Mutating a minibinder against a viral dUTP diphosphatase

The target is a dUTP diphosphatase from unclassified viruses.

Target sequence: MSQFETVKFKKLHDDAIIPARATEQSAGYDLYALQDTVVTGGEGSVIVPTGIAVQLLKGTYGRIAMRSGLSVKEHLAVSAGVIDLDYENKPLGVVTFCTKNGHSYLIKKGEKFAQLVPERVCYAKAEEVTEMIPRYGEHAGYGSTGKA

Starting minibinder: MKKEPKYYSVSIEIDISKLSDEEIKKKAEELIEKFKEKYGIDASDFLDSIVKNFKKTKKFMKNNPDKSVKPHQLLFLVDEDGDITYANGRLKR

The two are predicted to dock like this:
């Protein structure tokens, strides 16, 4: 990861709020709702617009997570939520649902409701094989290597 | 030749909880016309989705009288290909 590069955010609407970490030690950038959005259990997912686009650092992807308070108190969860590195200059929407049937919550415009967590990821190419050769030996059981 | 994606919105001050279903449809049509006047964007294909969303909001407000959803906003995304999406429930249309 380049020590001179930054995660870049762009507004796609004047009312959008640029994501920021709440503290220097926060894992994620707070995401703010661009529009009042009602989420109701049993009615499927809704997409909460943030009004921003992101450019992540090379070697990372973005994971969208629900805020813990909204998960616990209001039963909100994020569906999908993988932001690929090449998903740049495109609108970030948060696919949100409520796990408790009949429960509703209003995410207000300007409310912090989710977070974007940049995470390192391996971009290794996939290879099909017809035979899987164990690295750690079958006689050692799975997950056992290198005894002293 | 990629366009910049952008959100467009209009708002009105209205208490949707006091409107009948027919009045909701009429207000949705009025907002579509205001949207077209302001931005030149024809959102008439989304009328049913807008009405459905307004009815969902009305139901929420009746069940939660201490909470307010004002002003009521229409929000549309125009993506880099020029495709229009009603922001409150679609990625693509």
């Amino acid at each position: 990861m380049s020590q001179f590069e930054t995660v870049k955010f762009k507004k796609l609407h004047d009312d959008a709020i640029i994501p920021a970490r709440a503290t220097e030690q926060s894992a994620g950038y707070d995401l703010y709702a661009l529009q009042d959005t009602v989420v109701t259990g049993g009615e499927g997912s809704v997409i909460v617009p943030t009004g921003i686009a992101v450019q992540l650092l090379k070697g990372t992807y973005g994971r969208i997570a629900m805020r813990s308070g909204l998960s616990v108190k209001e039963h909100l969860a994020v569906s999908a939520g993988v932001i690929d590195l090449d998903y740049e200059n495109k609108p970030l929407g948060v696919v949100t649902f409520c796990t408790k049937n009949g429960h509703s919550y209003l995410i207000k415009k300007g409310e912090k409701f989710a977070q974007l967590v940049p995470e390192r990821v391996c971009y290794a190419k996939a290879e099909e094989v017809t035979e899987m050769i164990p690295r750690y030996g079958e006689h050692a059981g799975y997950g056992s290597t290198g005894k002293a | 030749m990629k366009k910049e994606p952008k959100y467009y919105s209009v708002s009105i001050e209205i208490d949707i909880s006091k409107l009948s279903d027919e009045e909701i449809k009429k207000k949705a049509e009025e907002l579509i016309e205001k949207f077209k006047e302001k931005y030149g964007i024809d959102a008439s294909d989304f009328l049913d989705s807008i009405v459905k969303n307004f009815k969902k909001t009305k139901k929420f407000m009746k069940n939660n009288p201490d909470k307010s959803v004002k002003p009521h906003q229409l929000l549309f995304l125009v993506d880099e290909d020029g495709d229009i999406t009603y922001a409150n429930g679609r990625l693509k249309r």

Every structure and binding outcome below comes from computation, not experiment.

1. The starting design, our first incumbent, receives Glu80 to Asp and Asn88 to Met. This form is predicted to grip the target far less tightly and is dropped. Both are loop positions. Met88 rests against target Gln35, but the shorter Asp80 loses glutamate's salt bridge to target Lys90, a plausible cost that this pair cannot isolate.

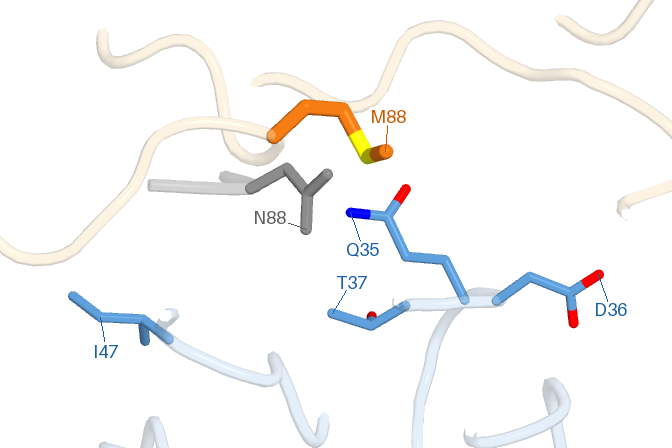
Asn88 to Met beside target Gln35, Asp36, Thr37 and Ile47, with the old side chain gray, the new one orange and the target blue. Here and below, any dashes link polar atoms that lie close in one sampled model; the discussion ignores those that don't recur across predictions.

2. As for Leu75 to Val, in the binder's second strand, predicted binding ends up much worse. Leucine nestles against target Leu34, Gln35 and Pro49, whereas valine only grazes the surface, and binder Tyr7 also loses touch with Pro49. The site seems to need leucine's reach.

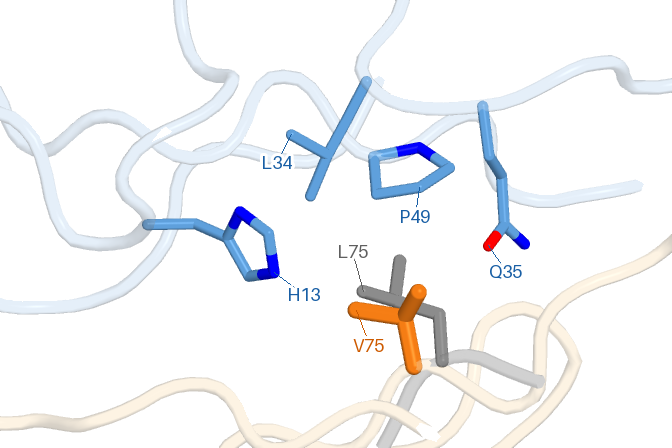
Leu75 to Val, with target His13, Leu34, Gln35 and Pro49.

3. The predicted outcome of Arg90 to His is essentially no change, so arginine stays. This binder loop residue only brushes target Ile47, and histidine makes no lasting contact, suggesting little is at stake.

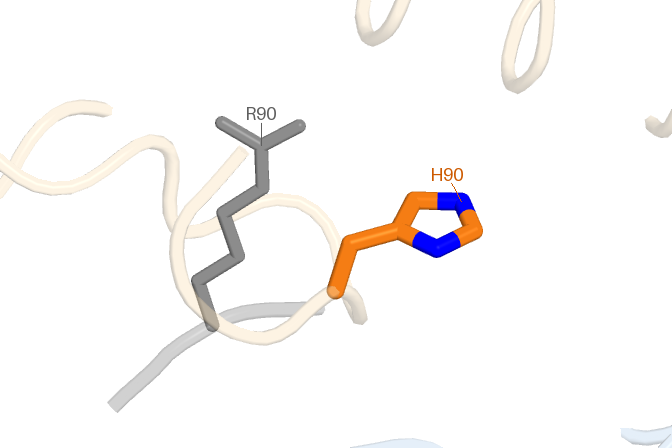
Arg90 to His, with the old binder overlaid on the new pose and no target residue near enough to draw.

4. Benchmarked against the incumbent, the mutant with Gln73 to Thr and Leu77 to Thr ranks far lower for predicted binding. Both lie in the second strand. Position 73 remains marginal, and Thr77 still meets target Pro91. Threonine may cover that nonpolar ring less well than leucine, but the contacts do not settle the cause.

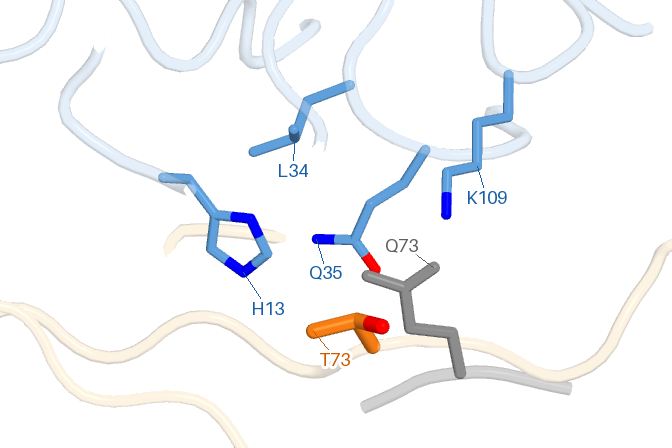
Gln73 to Thr, with target His13, Leu34, Gln35 and Lys109.

5. The Gln73 to His form is expected to grip about as tightly as the incumbent, which stays. Glutamine skims target Leu34, Gln35 and Lys109, and histidine skims the latter two, so one loose polar contact replaces another.

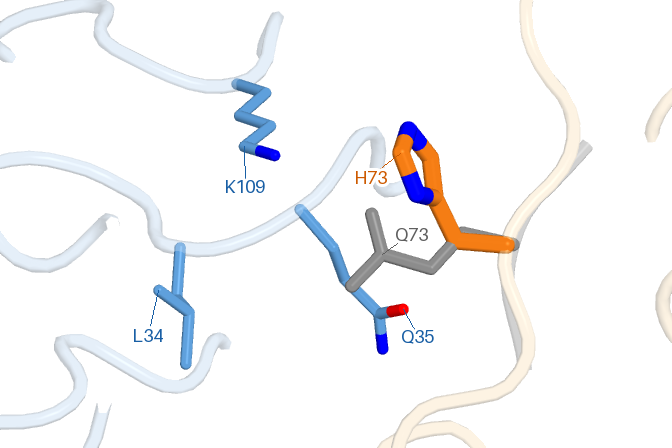
Gln73 to His, with target Leu34, Gln35 and Lys109.

6. With Lys56 to Leu and Leu74 to Tyr, modelled binding ends up worse. Lys56, in the second helix, forms a salt bridge with target Glu43 and a hydrogen bond to the target's Val38 backbone. Leucine can do neither, and Tyr74, in the second strand, finds no stable partner. The pose also shifts, breaking hydrogen bonds from binder Glu4, Tyr7 and Ser9, so the damage may be partly indirect.

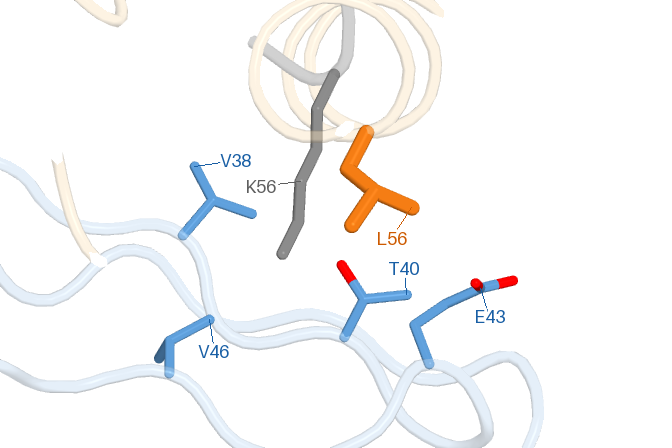
Lys56 to Leu, with target Val38, Thr40, Glu43 and Val46.

7. The computed outcome of Phe60 to Met with Asn88 to Lys is a large loss. In the second helix, Met60 retains phenylalanine's target partners, Val38, Ser104, Tyr105 and Leu106, while Lys88 gives up asparagine's faint contacts. A flexible chain may fill this patch less well than a flat ring, though either mutation could be responsible.

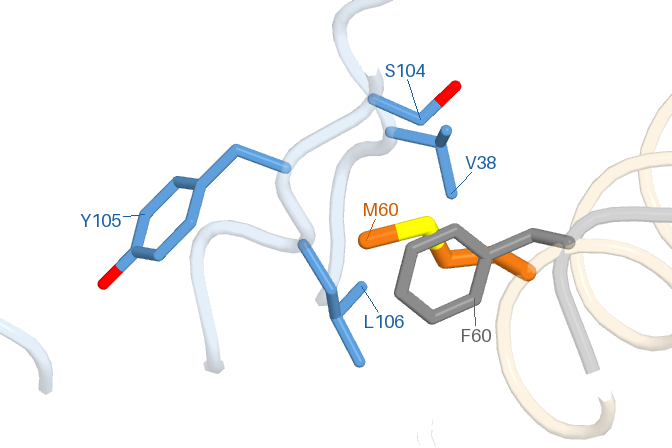
Phe60 to Met, with target Val38, Ser104, Tyr105 and Leu106.

8. Set against the incumbent, the Ala87 to Gln mutant ranks higher for predicted binding and replaces it. Alanine hardly reaches target Ile47 and Pro49. Now the backbone of residue 87 hydrogen-bonds to target Gln35, and binder Gly89 pairs backbone to backbone with Ile47. Since both bonds use the binder's main chain, glutamine probably helps by reseating this loop.

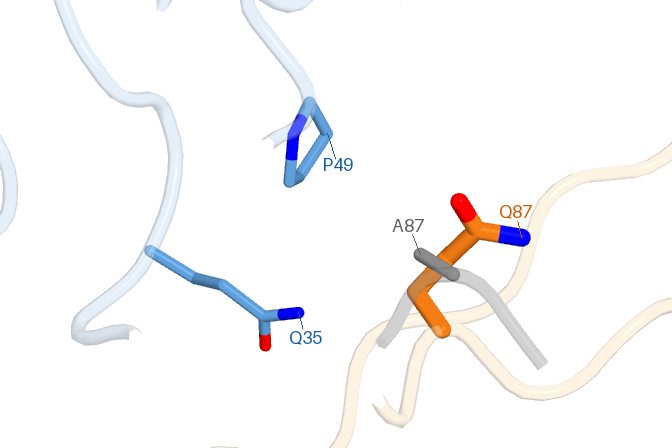
Ala87 to Gln, with target Gln35 and Pro49.

9. The form carrying Leu75 to Gly and Leu91 to Ile is predicted to hold the target far more weakly. It cannot be placed reliably, so its contacts are unknown. Glycine removes a side chain that valine already failed to replace, but the change at loop residue 91, where leucine lies against target Ile47 and Val95, may also matter.

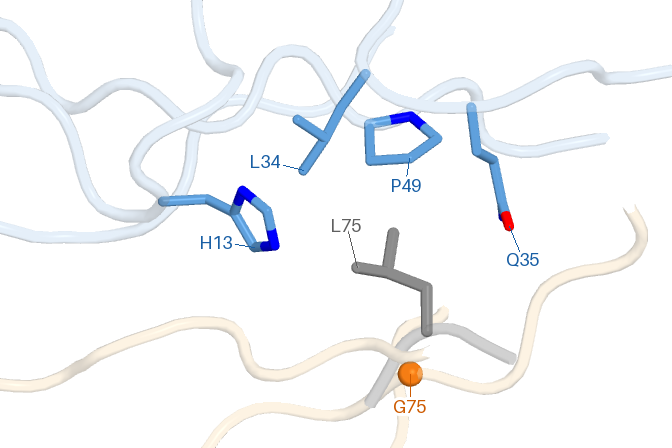
Leu75 to Gly, overlaid on the earlier design's pose, with target His13, Leu34, Gln35 and Pro49.

10. As for Phe60 to Leu with Leu91 to Ile, expected binding is much worse. Leu60 keeps target Val38, Ser104 and Leu106 as neighbors, but Ile91 comes away from target Ile47 and Val95. Isoleucine's earlier branch may fit poorly there, and the missing ring at 60 may add to the loss.

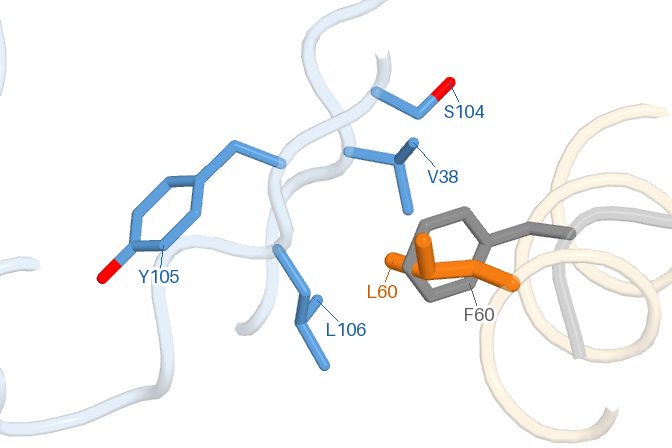
Phe60 to Leu, with target Val38, Ser104, Tyr105 and Leu106.

11. The outcome of Phe60 to Thr is a loss in predicted binding. Threonine still meets target Val38 and Leu106 but no longer Ser104, and a new contact between binder Lys67 and target Tyr105 does not compensate. This lone mutation supports the idea that the patch prefers a large nonpolar side chain.

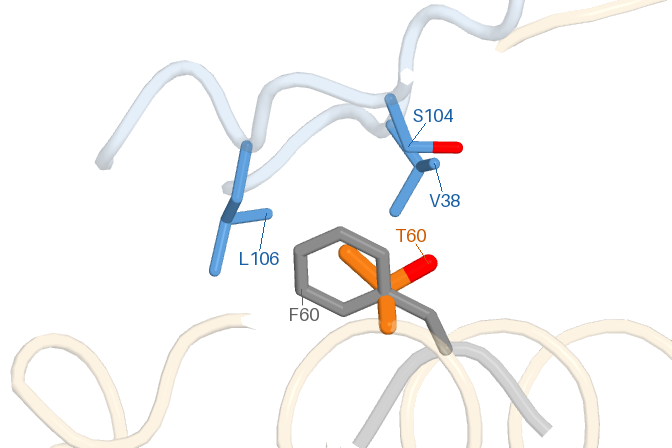
Phe60 to Thr, with target Val38, Ser104 and Leu106.

12. Compared with the incumbent, the mutant with Glu4 to Thr and Pro5 to Phe ranks lower for modelled binding. In this N-terminal loop, Thr4 loses the salt bridge to target Lys10, and Phe5 trades target Leu12 for Lys90 while keeping Pro91. Binder Glu80 also loses its bridge to Lys90, so weaker charge pairing is a likely contributor.

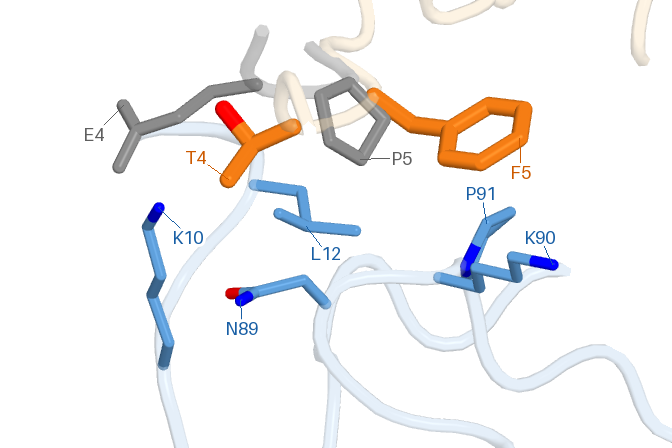
Glu4 to Thr and Pro5 to Phe, with target Lys10, Leu12, Asn89, Lys90 and Pro91.

13. The Ser9 to Asn, Arg90 to Ile form is predicted to grip less tightly. Asn9, in the first strand, preserves serine's hydrogen bond to target His13 and adds packing there, while Ile90 merely brushes target Val46. These contacts do not explain the decline.

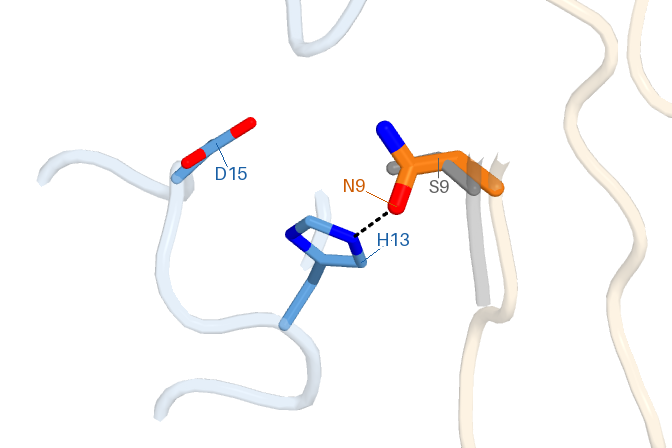
Ser9 to Asn, with target His13 and Asp15.

14. With Gln73 to Phe and Gly89 to Ser, computed binding ends up worse. Phe73 only grazes target Gln35. Ser89 loses the backbone pairing with target Ile47, binder Gln87 loses its hydrogen bond, and binder Leu91 leaves Ile47. The loop may need a conformation that glycine adopts more easily, although Phe73 could share the blame.

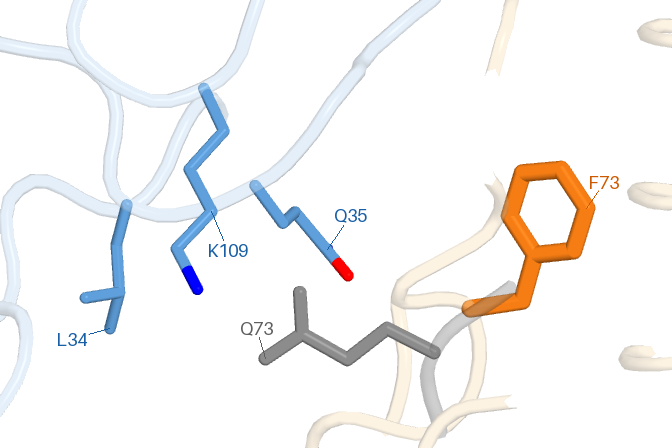
Gln73 to Phe, with target Leu34, Gln35 and Lys109.

15. The predicted outcome of Tyr7 to Glu is a large loss. From the first strand, tyrosine spreads across target Leu12, His13, Leu34, Pro49, Gly51 and Pro91. Glutamate keeps the backbone hydrogen bond to Leu12 but lies only against Leu12 and His13, apparently leaving a largely nonpolar pocket unfilled.

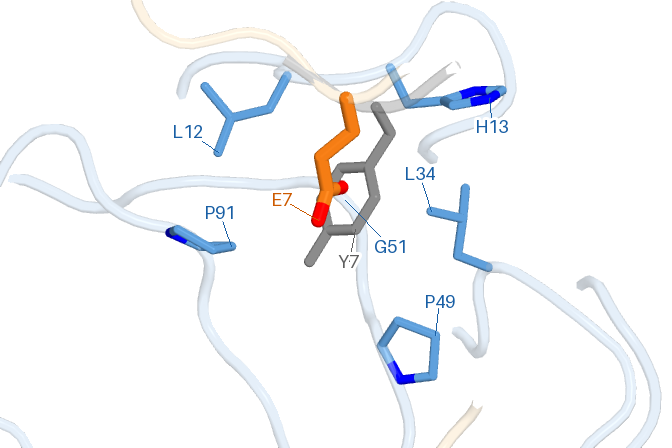
Tyr7 to Glu, with target Leu12, His13, Leu34, Pro49, Gly51 and Pro91.

16. Benchmarked against the incumbent, the Tyr7 to Val mutant ranks far lower for predicted binding. Valine keeps the same reduced contacts as glutamate, and the pose shifts. Since a nonpolar replacement also does badly, the ring's size and shape seem to matter beyond simply avoiding charge.

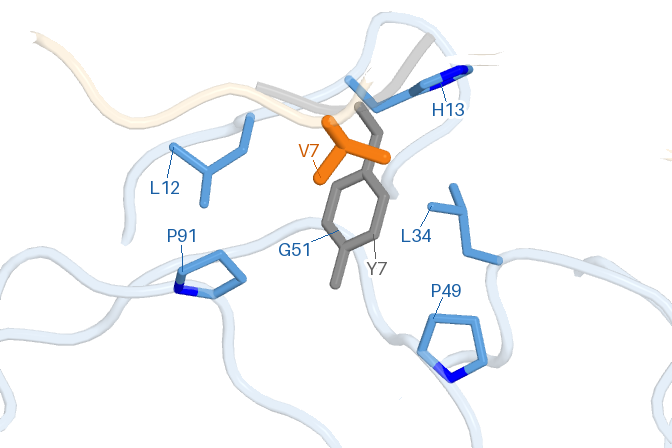
Tyr7 to Val, with target Leu12, His13, Leu34, Pro49, Gly51 and Pro91.

17. The form with Thr57 to Met and Gln73 to Glu is expected to grip more tightly and becomes the incumbent. Met57 reaches from the second helix to target Val38, where threonine had no lasting contact. Glu73 forms a salt bridge with target Lys109, though it also approaches the like-charged target Asp15. Together these gains appear to outweigh lost contacts, including binder Lys56's bridge to target Glu43, but neither mutation can be credited alone.

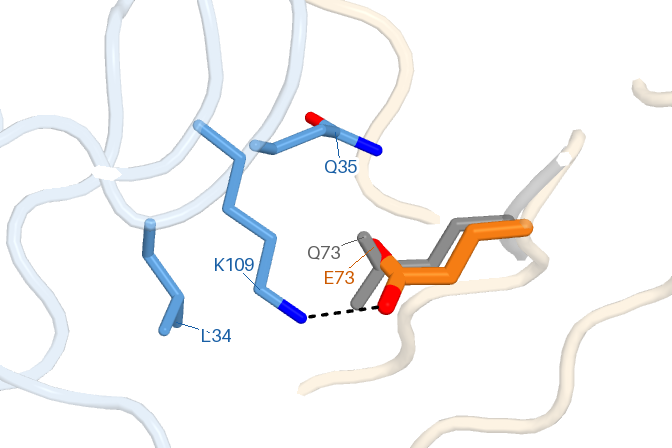
Gln73 to Glu, with target Leu34, Gln35 and Lys109.

18. As for Pro5 to His with Glu73 to Leu, predicted binding ends up worse. His5 exchanges proline's packing against target Leu12, Asn89 and Pro91 for a hydrogen bond to the Asn89 backbone. Leu73 cannot pair with target Lys109, and binder Met57 and Gln87 lose their contacts too. Either mutation could drive the decline.

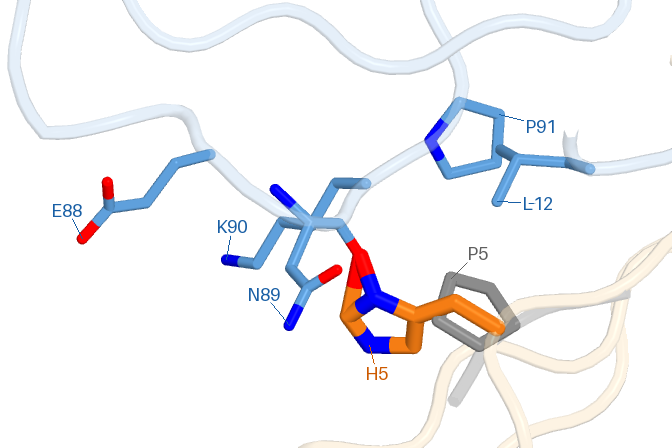
Pro5 to His, with target Leu12, Glu88, Asn89, Lys90 and Pro91.

The best design is mutant 17, which carries Ala87 to Gln, Thr57 to Met and Gln73 to Glu. It has a confidently modelled interface and is predicted to bind better than the start.

Final sequence: MKKEPKYYSVSIEIDISKLSDEEIKKKAEELIEKFKEKYGIDASDFLDSIVKNFKKMKKFMKNNPDKSVKPHELLFLVDEDGDITYQNGRLKR

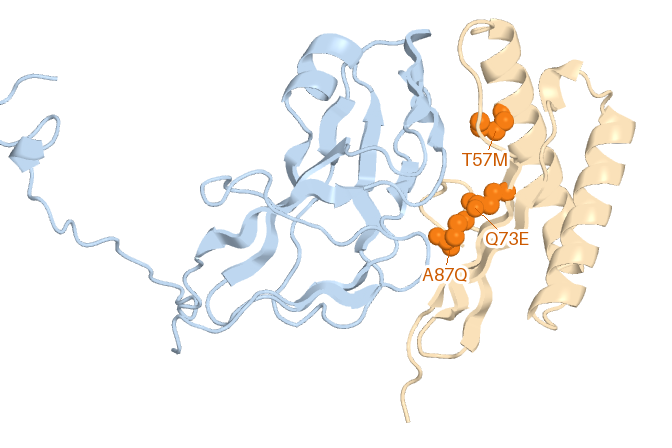
The final complex, with the target pale blue, the binder pale orange and side chains that differ from the start as orange spheres.

Against this target, the predictions favor bulky side chains at three binder positions: tyrosine at 7 for the pocket around target Leu34, Pro49 and Pro91, leucine at 75 against target Leu34 and Gln35, and phenylalanine at 60 over target Val38 and Leu106. They also favor glutamine at 87, with its loop hydrogen-bonded to target Gln35 and Ile47.

Evidence from paired mutations is less certain. It supports binder Gly89, nonpolar Pro5, Met57, Leu77 and Leu91, and glutamates at 4, 73 and 80, facing target Lys10, Lys109 and Lys90 respectively. The predictions argue against shrinking the nonpolar anchors, shortening or neutralizing those glutamates, and disturbing the loop around binder Gly89.